# Side-chain substitutions in a minibinder against SdhE

The target was the FAD assembly factor SdhE from Palleronia, a small protein from a family that helps attach flavin to succinate dehydrogenase.

Target sequence: MSVDDTTLRRLKMRSMRRGMREMDLILSAWAETRLATLSPEEVATYEAFLNENDQDLYRWISGQEPAPPVYAGLVTDIAAVTKERAESAKSDII

The starting design was a helical minibinder of 92 residues: SEEELERLVDEFYLILIALFIELNKEKDKEERKKIIKELKELFKKIIRVFKRYDASKEIKREIYEFFARMVKNNKDEELQSLKDEFGDYLFD

Here is the predicted structure of the unmutated complex.
Amino acid sequence: MSVDDTTLRRLKMRSMRRGMREMDLILSAWAETRLATLSPEEVATYEAFLNENDQDLYRWISGQEPAPPVYAGLVTDIAAVTKERAESAKSDII
Amino acid sequence: SEEELERLVDEFYLILIALFIELNKEKDKEERKKIIKELKELFKKIIRVFKRYDASKEIKREIYEFFARMVKNNKDEELQSLKDEFGDYLFD
């Protein structure tokens, strides 16, 4: 079973349009490479994650407080992608 | 160009976020100093970018406020001092 293209497009738009700059950048970077690789179960988890408050999302991703267990793996992967993109950015401009 | 400035600003945001992710996890005093040194180098580069592209006051304020929010969450006097120094530079 695979996630349909309409759902992926909707989730991509929601990832890019958060209204908090930190979250726009973090989730855009992650969604670009990871969103299409998710199983239907992982998509459901991500969709629930996107419904949480953006300040909470940032606190979890940045390590300021632990994420709810249901999101722990997702948060770890998001933080890892953010670090990877930041290292590429350093190489590109520094 | 304005598009190039926006791209560079987005890249600096990502680097800044990543450094704060590491800083939030790091308790060792010497390792924290290394991360803060990286922050100082990052600010030198963004200042050069601001001059090169004649960045607007609005872009400078946005970046300052972004950094200030991240510092507020860290309760670190060295970070607070860096924030104040950066603010003085941008708005003098």

The site was mostly helical, running from the target's charged R21 and E22, past L25, I26 and S62, to the stretch from T82 to I93. The binder laid its first helix across this surface, with its third helix reaching R21 and E22. All structures and binding outcomes here were computed rather than measured.

## 1. L19P/K45M

L19P/K45M left computed binding about the same and was not kept. Neither leucine nor proline at binder position 19 had a steady target contact. In the second helix, M45 reached the target's I93, which the lysine had not, but the binder's R7 lost its salt bridge to the target's D92. Gains and losses may have cancelled.

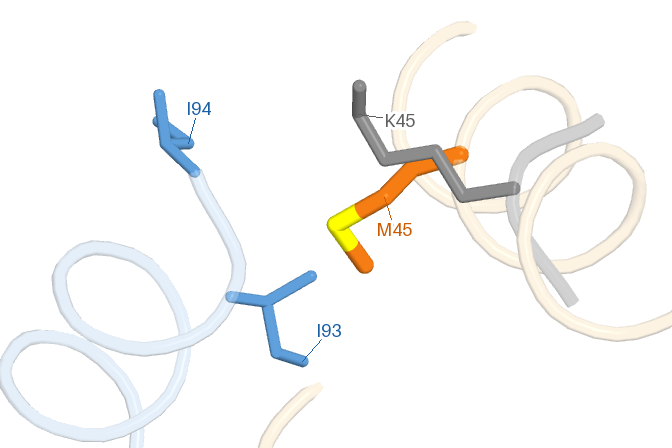
K45M beside the target's I93 and I94, with the old side chain gray, the new one orange and target residues blue. In every panel, a dashed line is a polar contact in that particular model; the text counts only contacts that most of the models share.

## 2. I17M/F66H

With I17M/F66H, predicted binding hardly moved, and the starting design stayed. Methionine kept the first helix against the target's I26 while trading E22 and L25 for Y58, S62 and T82. In the third helix, histidine gave up phenylalanine's contact with the target's R21 but hydrogen-bonded to its E22.

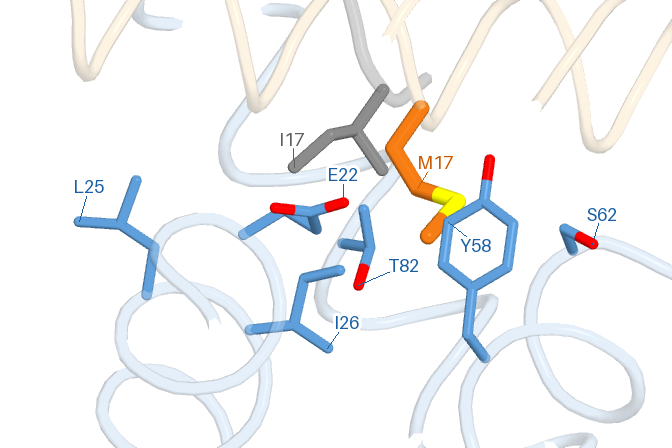
I17M among the target's E22, L25, I26, Y58, S62 and T82.

## 3. E22R

E22R gave a comparable predicted binder and was set aside. The binder's glutamate had only grazed the target's K83, and the arginine lay near its K90. That like-charge pairing had no evident cost, perhaps because long, flexible side chains can turn toward solvent.

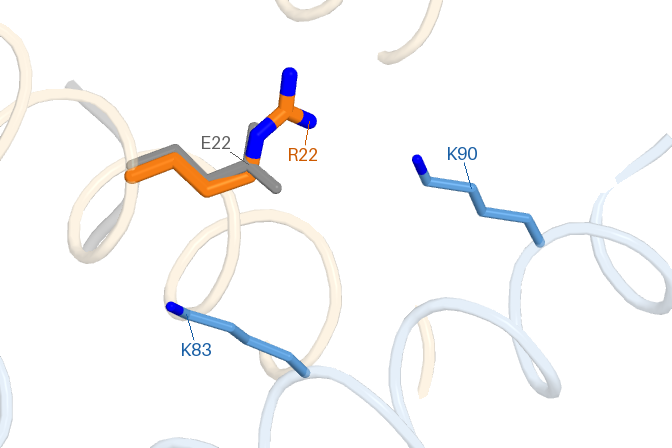
E22R with the target's K83 and K90.

## 4. D10N

Computed binding went up with D10N, which became the best design so far. Aspartate had formed a salt bridge with the target's R21 and rested against its L25. Asparagine kept both partners, now holding R21 by a hydrogen bond, while the binder's E6 gained a salt bridge to that arginine. A neutral amide plausibly sat more comfortably beside a leucine, with the charge supplied from one helical turn away.

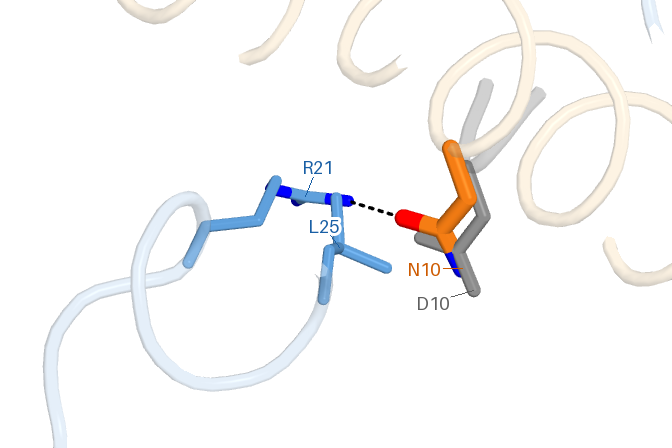
D10N beside the target's R21 and L25.

## 5. I17P/A18G

I17P/A18G was predicted to destabilize the complex severely and was dropped. Isoleucine had lain against the target's E22, I26, Y58 and T82, and alanine against its K83; their replacements made only glancing contacts. Proline and glycine also both disfavor helices, so the pair probably cost backbone regularity as well as packing.

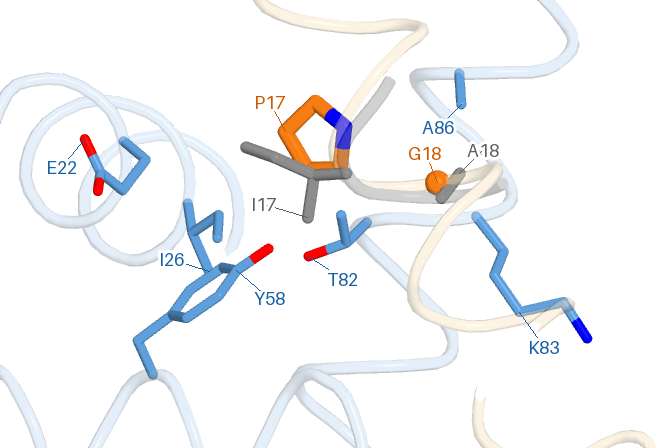
I17P/A18G facing the target's E22, I26, Y58, T82, K83 and A86.

## 6. L8E/N24R

L8E/N24R produced a much poorer predicted binder and went no further. Binder position 8 only brushed the target's I93 before and after. At position 24, arginine lay along the target's G63 and Q64 but lost asparagine's hydrogen bond to the S62 backbone. That bond was the likelier cause, although the substitutions were not separated.

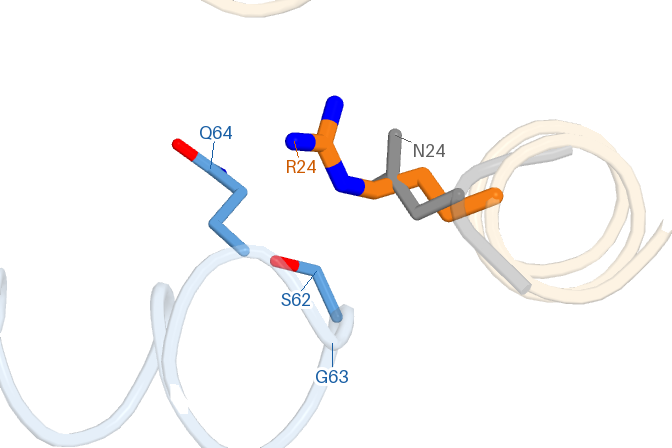
N24R at the target's S62, G63 and Q64.

## 7. N10L

Computed binding fell sharply with N10L, so asparagine stayed. Leucine could not hydrogen-bond to the target's R21 and made little contact even with its L25. The salt bridge from the binder's E6 also disappeared. Comparing aspartate, asparagine and leucine suggested that this position needed polarity, and did best without a charge.

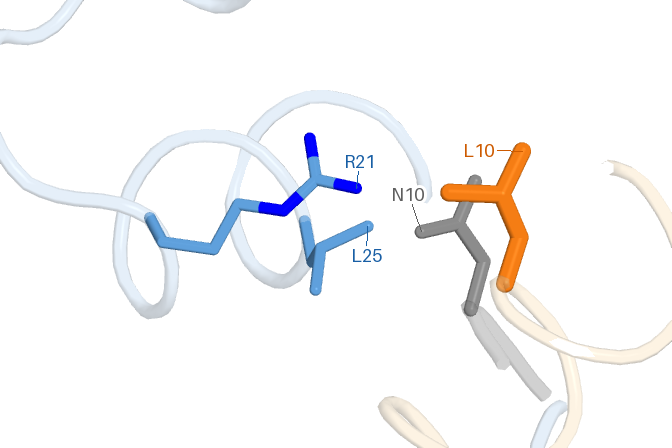
N10L next to the target's R21 and L25.

## 8. N24H/F66L

N24H/F66L made a poorer predicted binder and was not retained. Histidine touched the target's S62 and Q64 without the backbone hydrogen bond, while leucine at binder position 66 still met the target's E22. Two variants lacking N24 had now lost both that bond and some predicted binding, though each carried a second substitution.

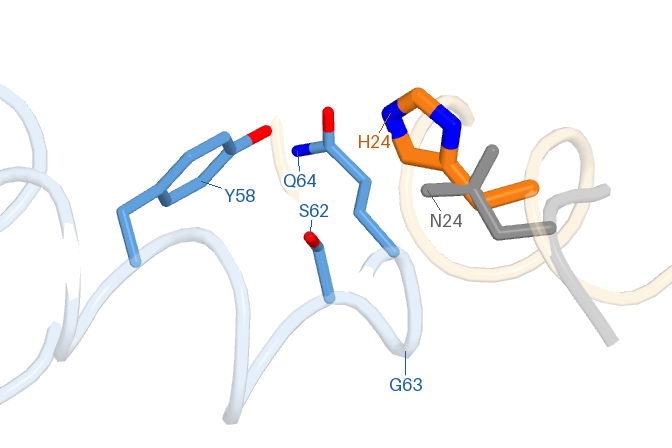
N24H near the target's Y58, S62, G63 and Q64.

## 9. E11L

E11L was predicted to stabilize the complex and joined D10N in the best design so far. Glutamate had sat against the target's hydrophobic A89 and I93, close to the like charge of its D92. Leucine kept the packing and removed the charge, which probably relieved both the repulsion and the cost of partly burying a carboxylate.

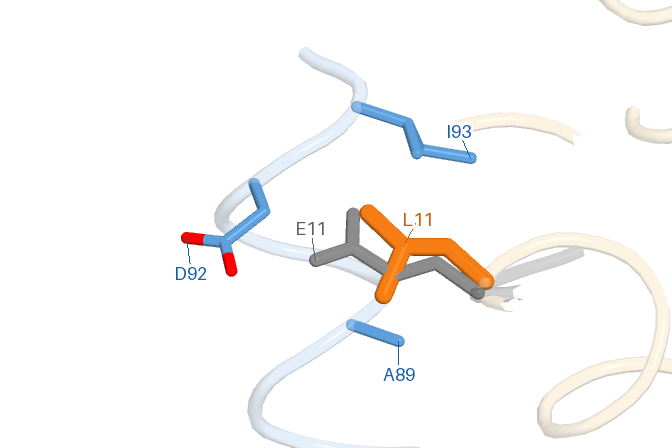
E11L against the target's A89, D92 and I93.

## 10. L11V/Y13N

With L11V/Y13N, computed binding went down, and neither substitution was kept. Valine still reached the target's A89 and I93, whereas asparagine scarcely touched the R21 and L25 that tyrosine had covered. The binder's E6 and V9 also lost hold of the target's R21. Removing the aromatic ring looked the more damaging change, but the shorter valine may have contributed.

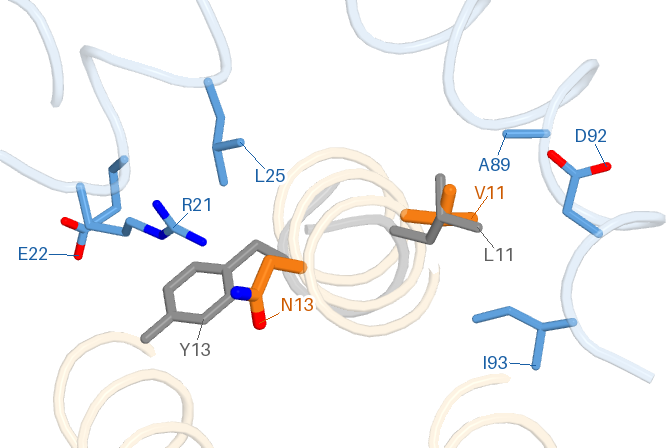
L11V/Y13N with the target's R21, E22, L25, A89, D92 and I93.

## 11. E38Q/F66D

E38Q/F66D made no clear difference to computed binding and was left behind. In the second helix, glutamine gave up a salt bridge to the target's K90. Aspartate at position 66 stayed against the target's E22, now charge against like charge. Both changes looked unfavorable, though new contacts from the binder's M70 to the target's E22 and Q64 may have compensated.

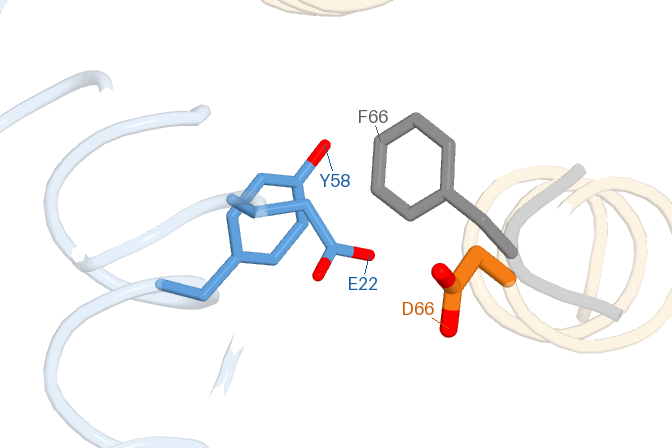
F66D beside the target's E22 and Y58.

## 12. L8F/A18G

Predicted binding held level with L8F/A18G, and the best design so far stood. Phenylalanine, like leucine, only skimmed the target's I93, and glycine lost alanine's contact with its K83. Since glycine was tolerated here, proline became the stronger suspect in I17P/A18G.

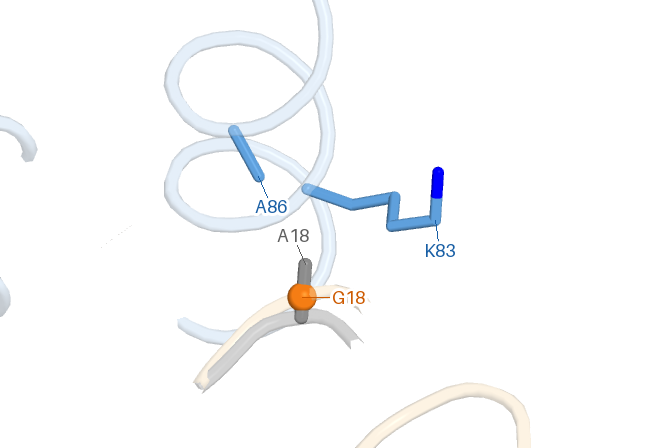
A18G opposite the target's K83 and A86.

## 13. I21R

I21R gave a far poorer predicted binder and was discarded. Isoleucine had nestled among the target's S62, A79, T82 and K83. With arginine, the binder adopted a different pose, in which the new side chain formed a salt bridge with the target's D92 and touched its I94. The original niche probably could not accommodate a long, positive residue beside a lysine.

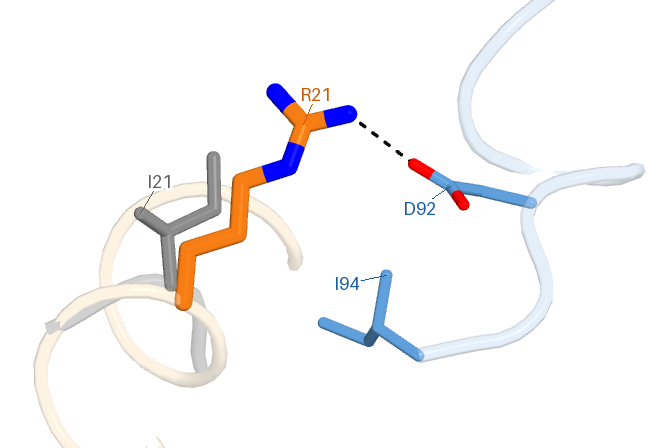
I21R with the target's D92 and I94, the old binder laid onto the new pose.

## 14. E62Q

Computed binding dropped with E62Q, so glutamate was retained. From the third helix it had formed a salt bridge with the target's R21, which glutamine hardly reached. Neutralizing an acid near this arginine had helped at binder position 10, but there the amide kept a hydrogen bond. Here the charge itself appeared to matter.

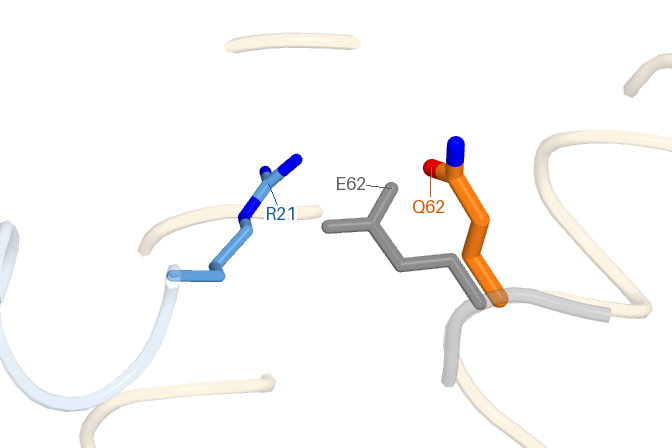
E62Q near the target's R21.

## 15. L14F/M70N

L14F/M70N yielded a better predicted binder, and both substitutions entered the best design so far. Leucine had only grazed the target's L25, R85 and A86; phenylalanine packed against them and reached A29, apparently filling spare room. In the third helix, asparagine kept methionine's contact with the target's Y58 and added a hydrogen bond to it. Either change, or both, could have produced the gain.

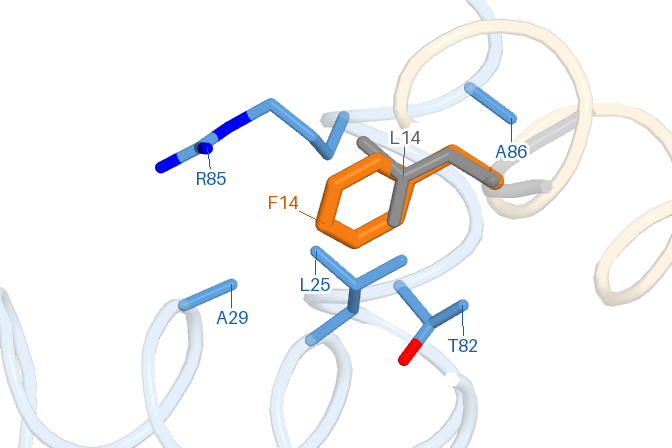
L14F among the target's L25, A29, T82, R85 and A86.

## 16. A18Q/R69K

A18Q/R69K left the predicted stability of the complex about unchanged and was not adopted. Glutamine extended binder position 18 from the target's K83 to its A86, while the binder's F14 and I21 shed some packing nearby. Lysine preserved the salt bridge to the target's E22 and touched its Y58, suggesting that either basic residue could serve.

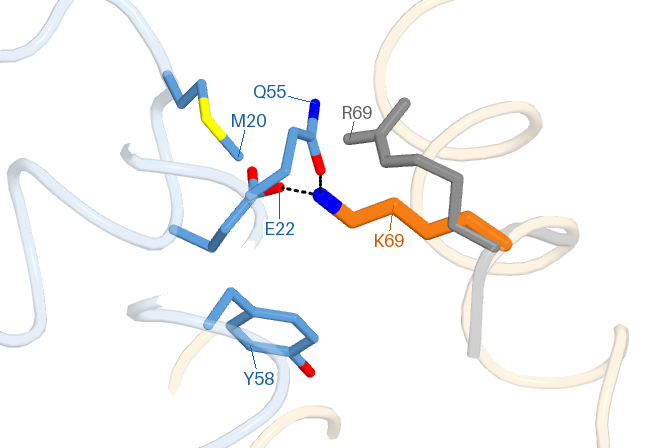
R69K with the target's M20, E22, Q55 and Y58.

## 17. I21L/F66I

Computed binding went far down with I21L/F66I, which was dropped. Leucine kept the target's S62 and A79 but traded K83 for T82, while isoleucine at position 66 traded the target's Y58 for R21. The binder's E6 and V9 also came away from that arginine. These modest shifts did not fully explain so large a loss. Sensitivity to shape at binder position 21 was plausible but unproven.

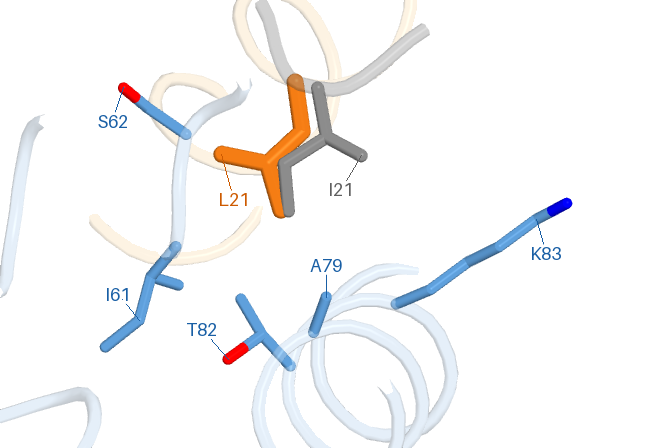
I21L among the target's I61, S62, A79, T82 and K83.

## 18. R7Y/L11K

R7Y/L11K was about as good a predicted binder as its parent, which remained in place. Binder position 7 made only slight contact with the target's D92 either way. Lysine at position 11 kept the packing on the target's A89 and I93 and formed a salt bridge with D92. Its hydrocarbon stem could evidently stand in for leucine, consistent with glutamate's negative charge having been the original problem.

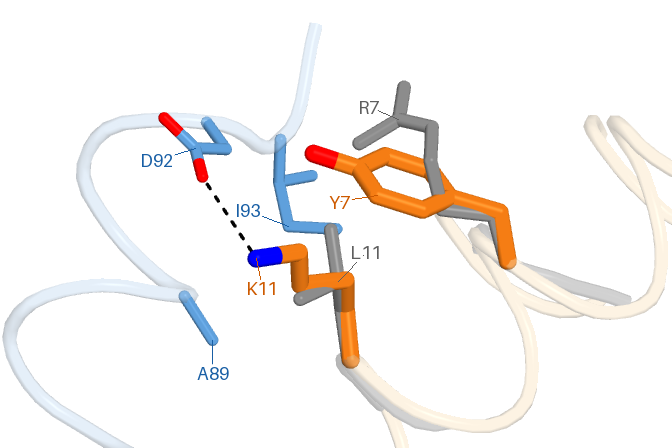
R7Y/L11K alongside the target's A89, D92 and I93.

## 19. N70Y

N70Y was predicted to destabilize the complex greatly and was not kept. Asparagine had packed against and hydrogen-bonded to the target's Y58, whereas tyrosine found no steady target contact. Methionine had also reached Y58, so the bulky, rigid ring probably fitted this spot poorly.

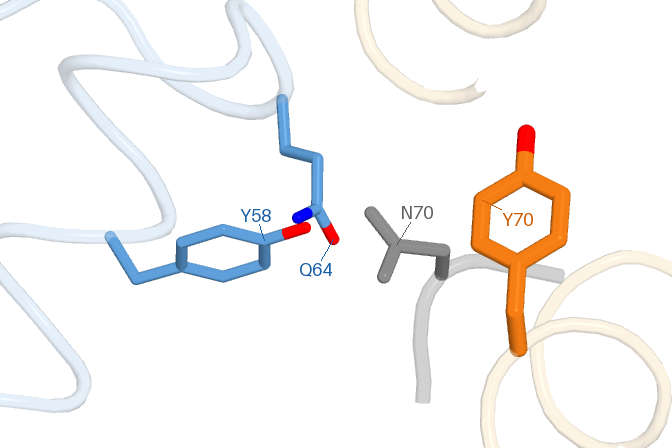
N70Y near the target's Y58 and Q64.

## What the predictions favored

The best design overall came from variant 15 and carried D10N/E11L/L14F/M70N. It was a far better predicted binder than the starting design, with a confidently modelled interface.

Final sequence: SEEELERLVNLFYFILIALFIELNKEKDKEERKKIIKELKELFKKIIRVFKRYDASKEIKREIYEFFARNVKNNKDEELQSLKDEFGDYLFD

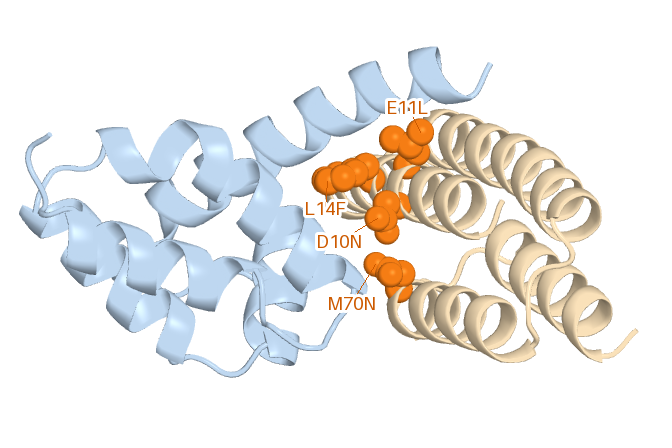
The whole final complex, with the target pale blue, the binder pale orange and side chains that differ from the start as orange spheres.

The predictions favored a largely hydrophobic face on the binder's first helix. Y13 covered the target's R21 and L25, F14 spanned its L25, A29, R85 and A86, and I17 and I21 occupied the surface from its I26 to S62 and K83. Position 11 suited a side chain able to lie on the target's A89 and I93 without repelling D92, either leucine or, in a paired substitution, lysine.

Around this face, the predictions favored well-placed polar groups. The target's R21 was best served by a neutral amide at binder position 10, with acids at 6 and 62, and its E22 paired with a basic residue at 69. Asparagines at binder positions 24 and 70 hydrogen-bonded to the target's S62 backbone and Y58. The support for binder positions 13, 14, 17 and 24 came from paired substitutions and was less certain.

The changes to avoid, by these predictions, were leucine at binder position 10, an acid at 11, arginine at 21, loss of the charge at 62, tyrosine at 70, and probably proline at 17 or bulkier residues at 24. Binder positions 7, 18 and 22 appeared more forgiving, and extra contacts alone did not reliably raise computed binding.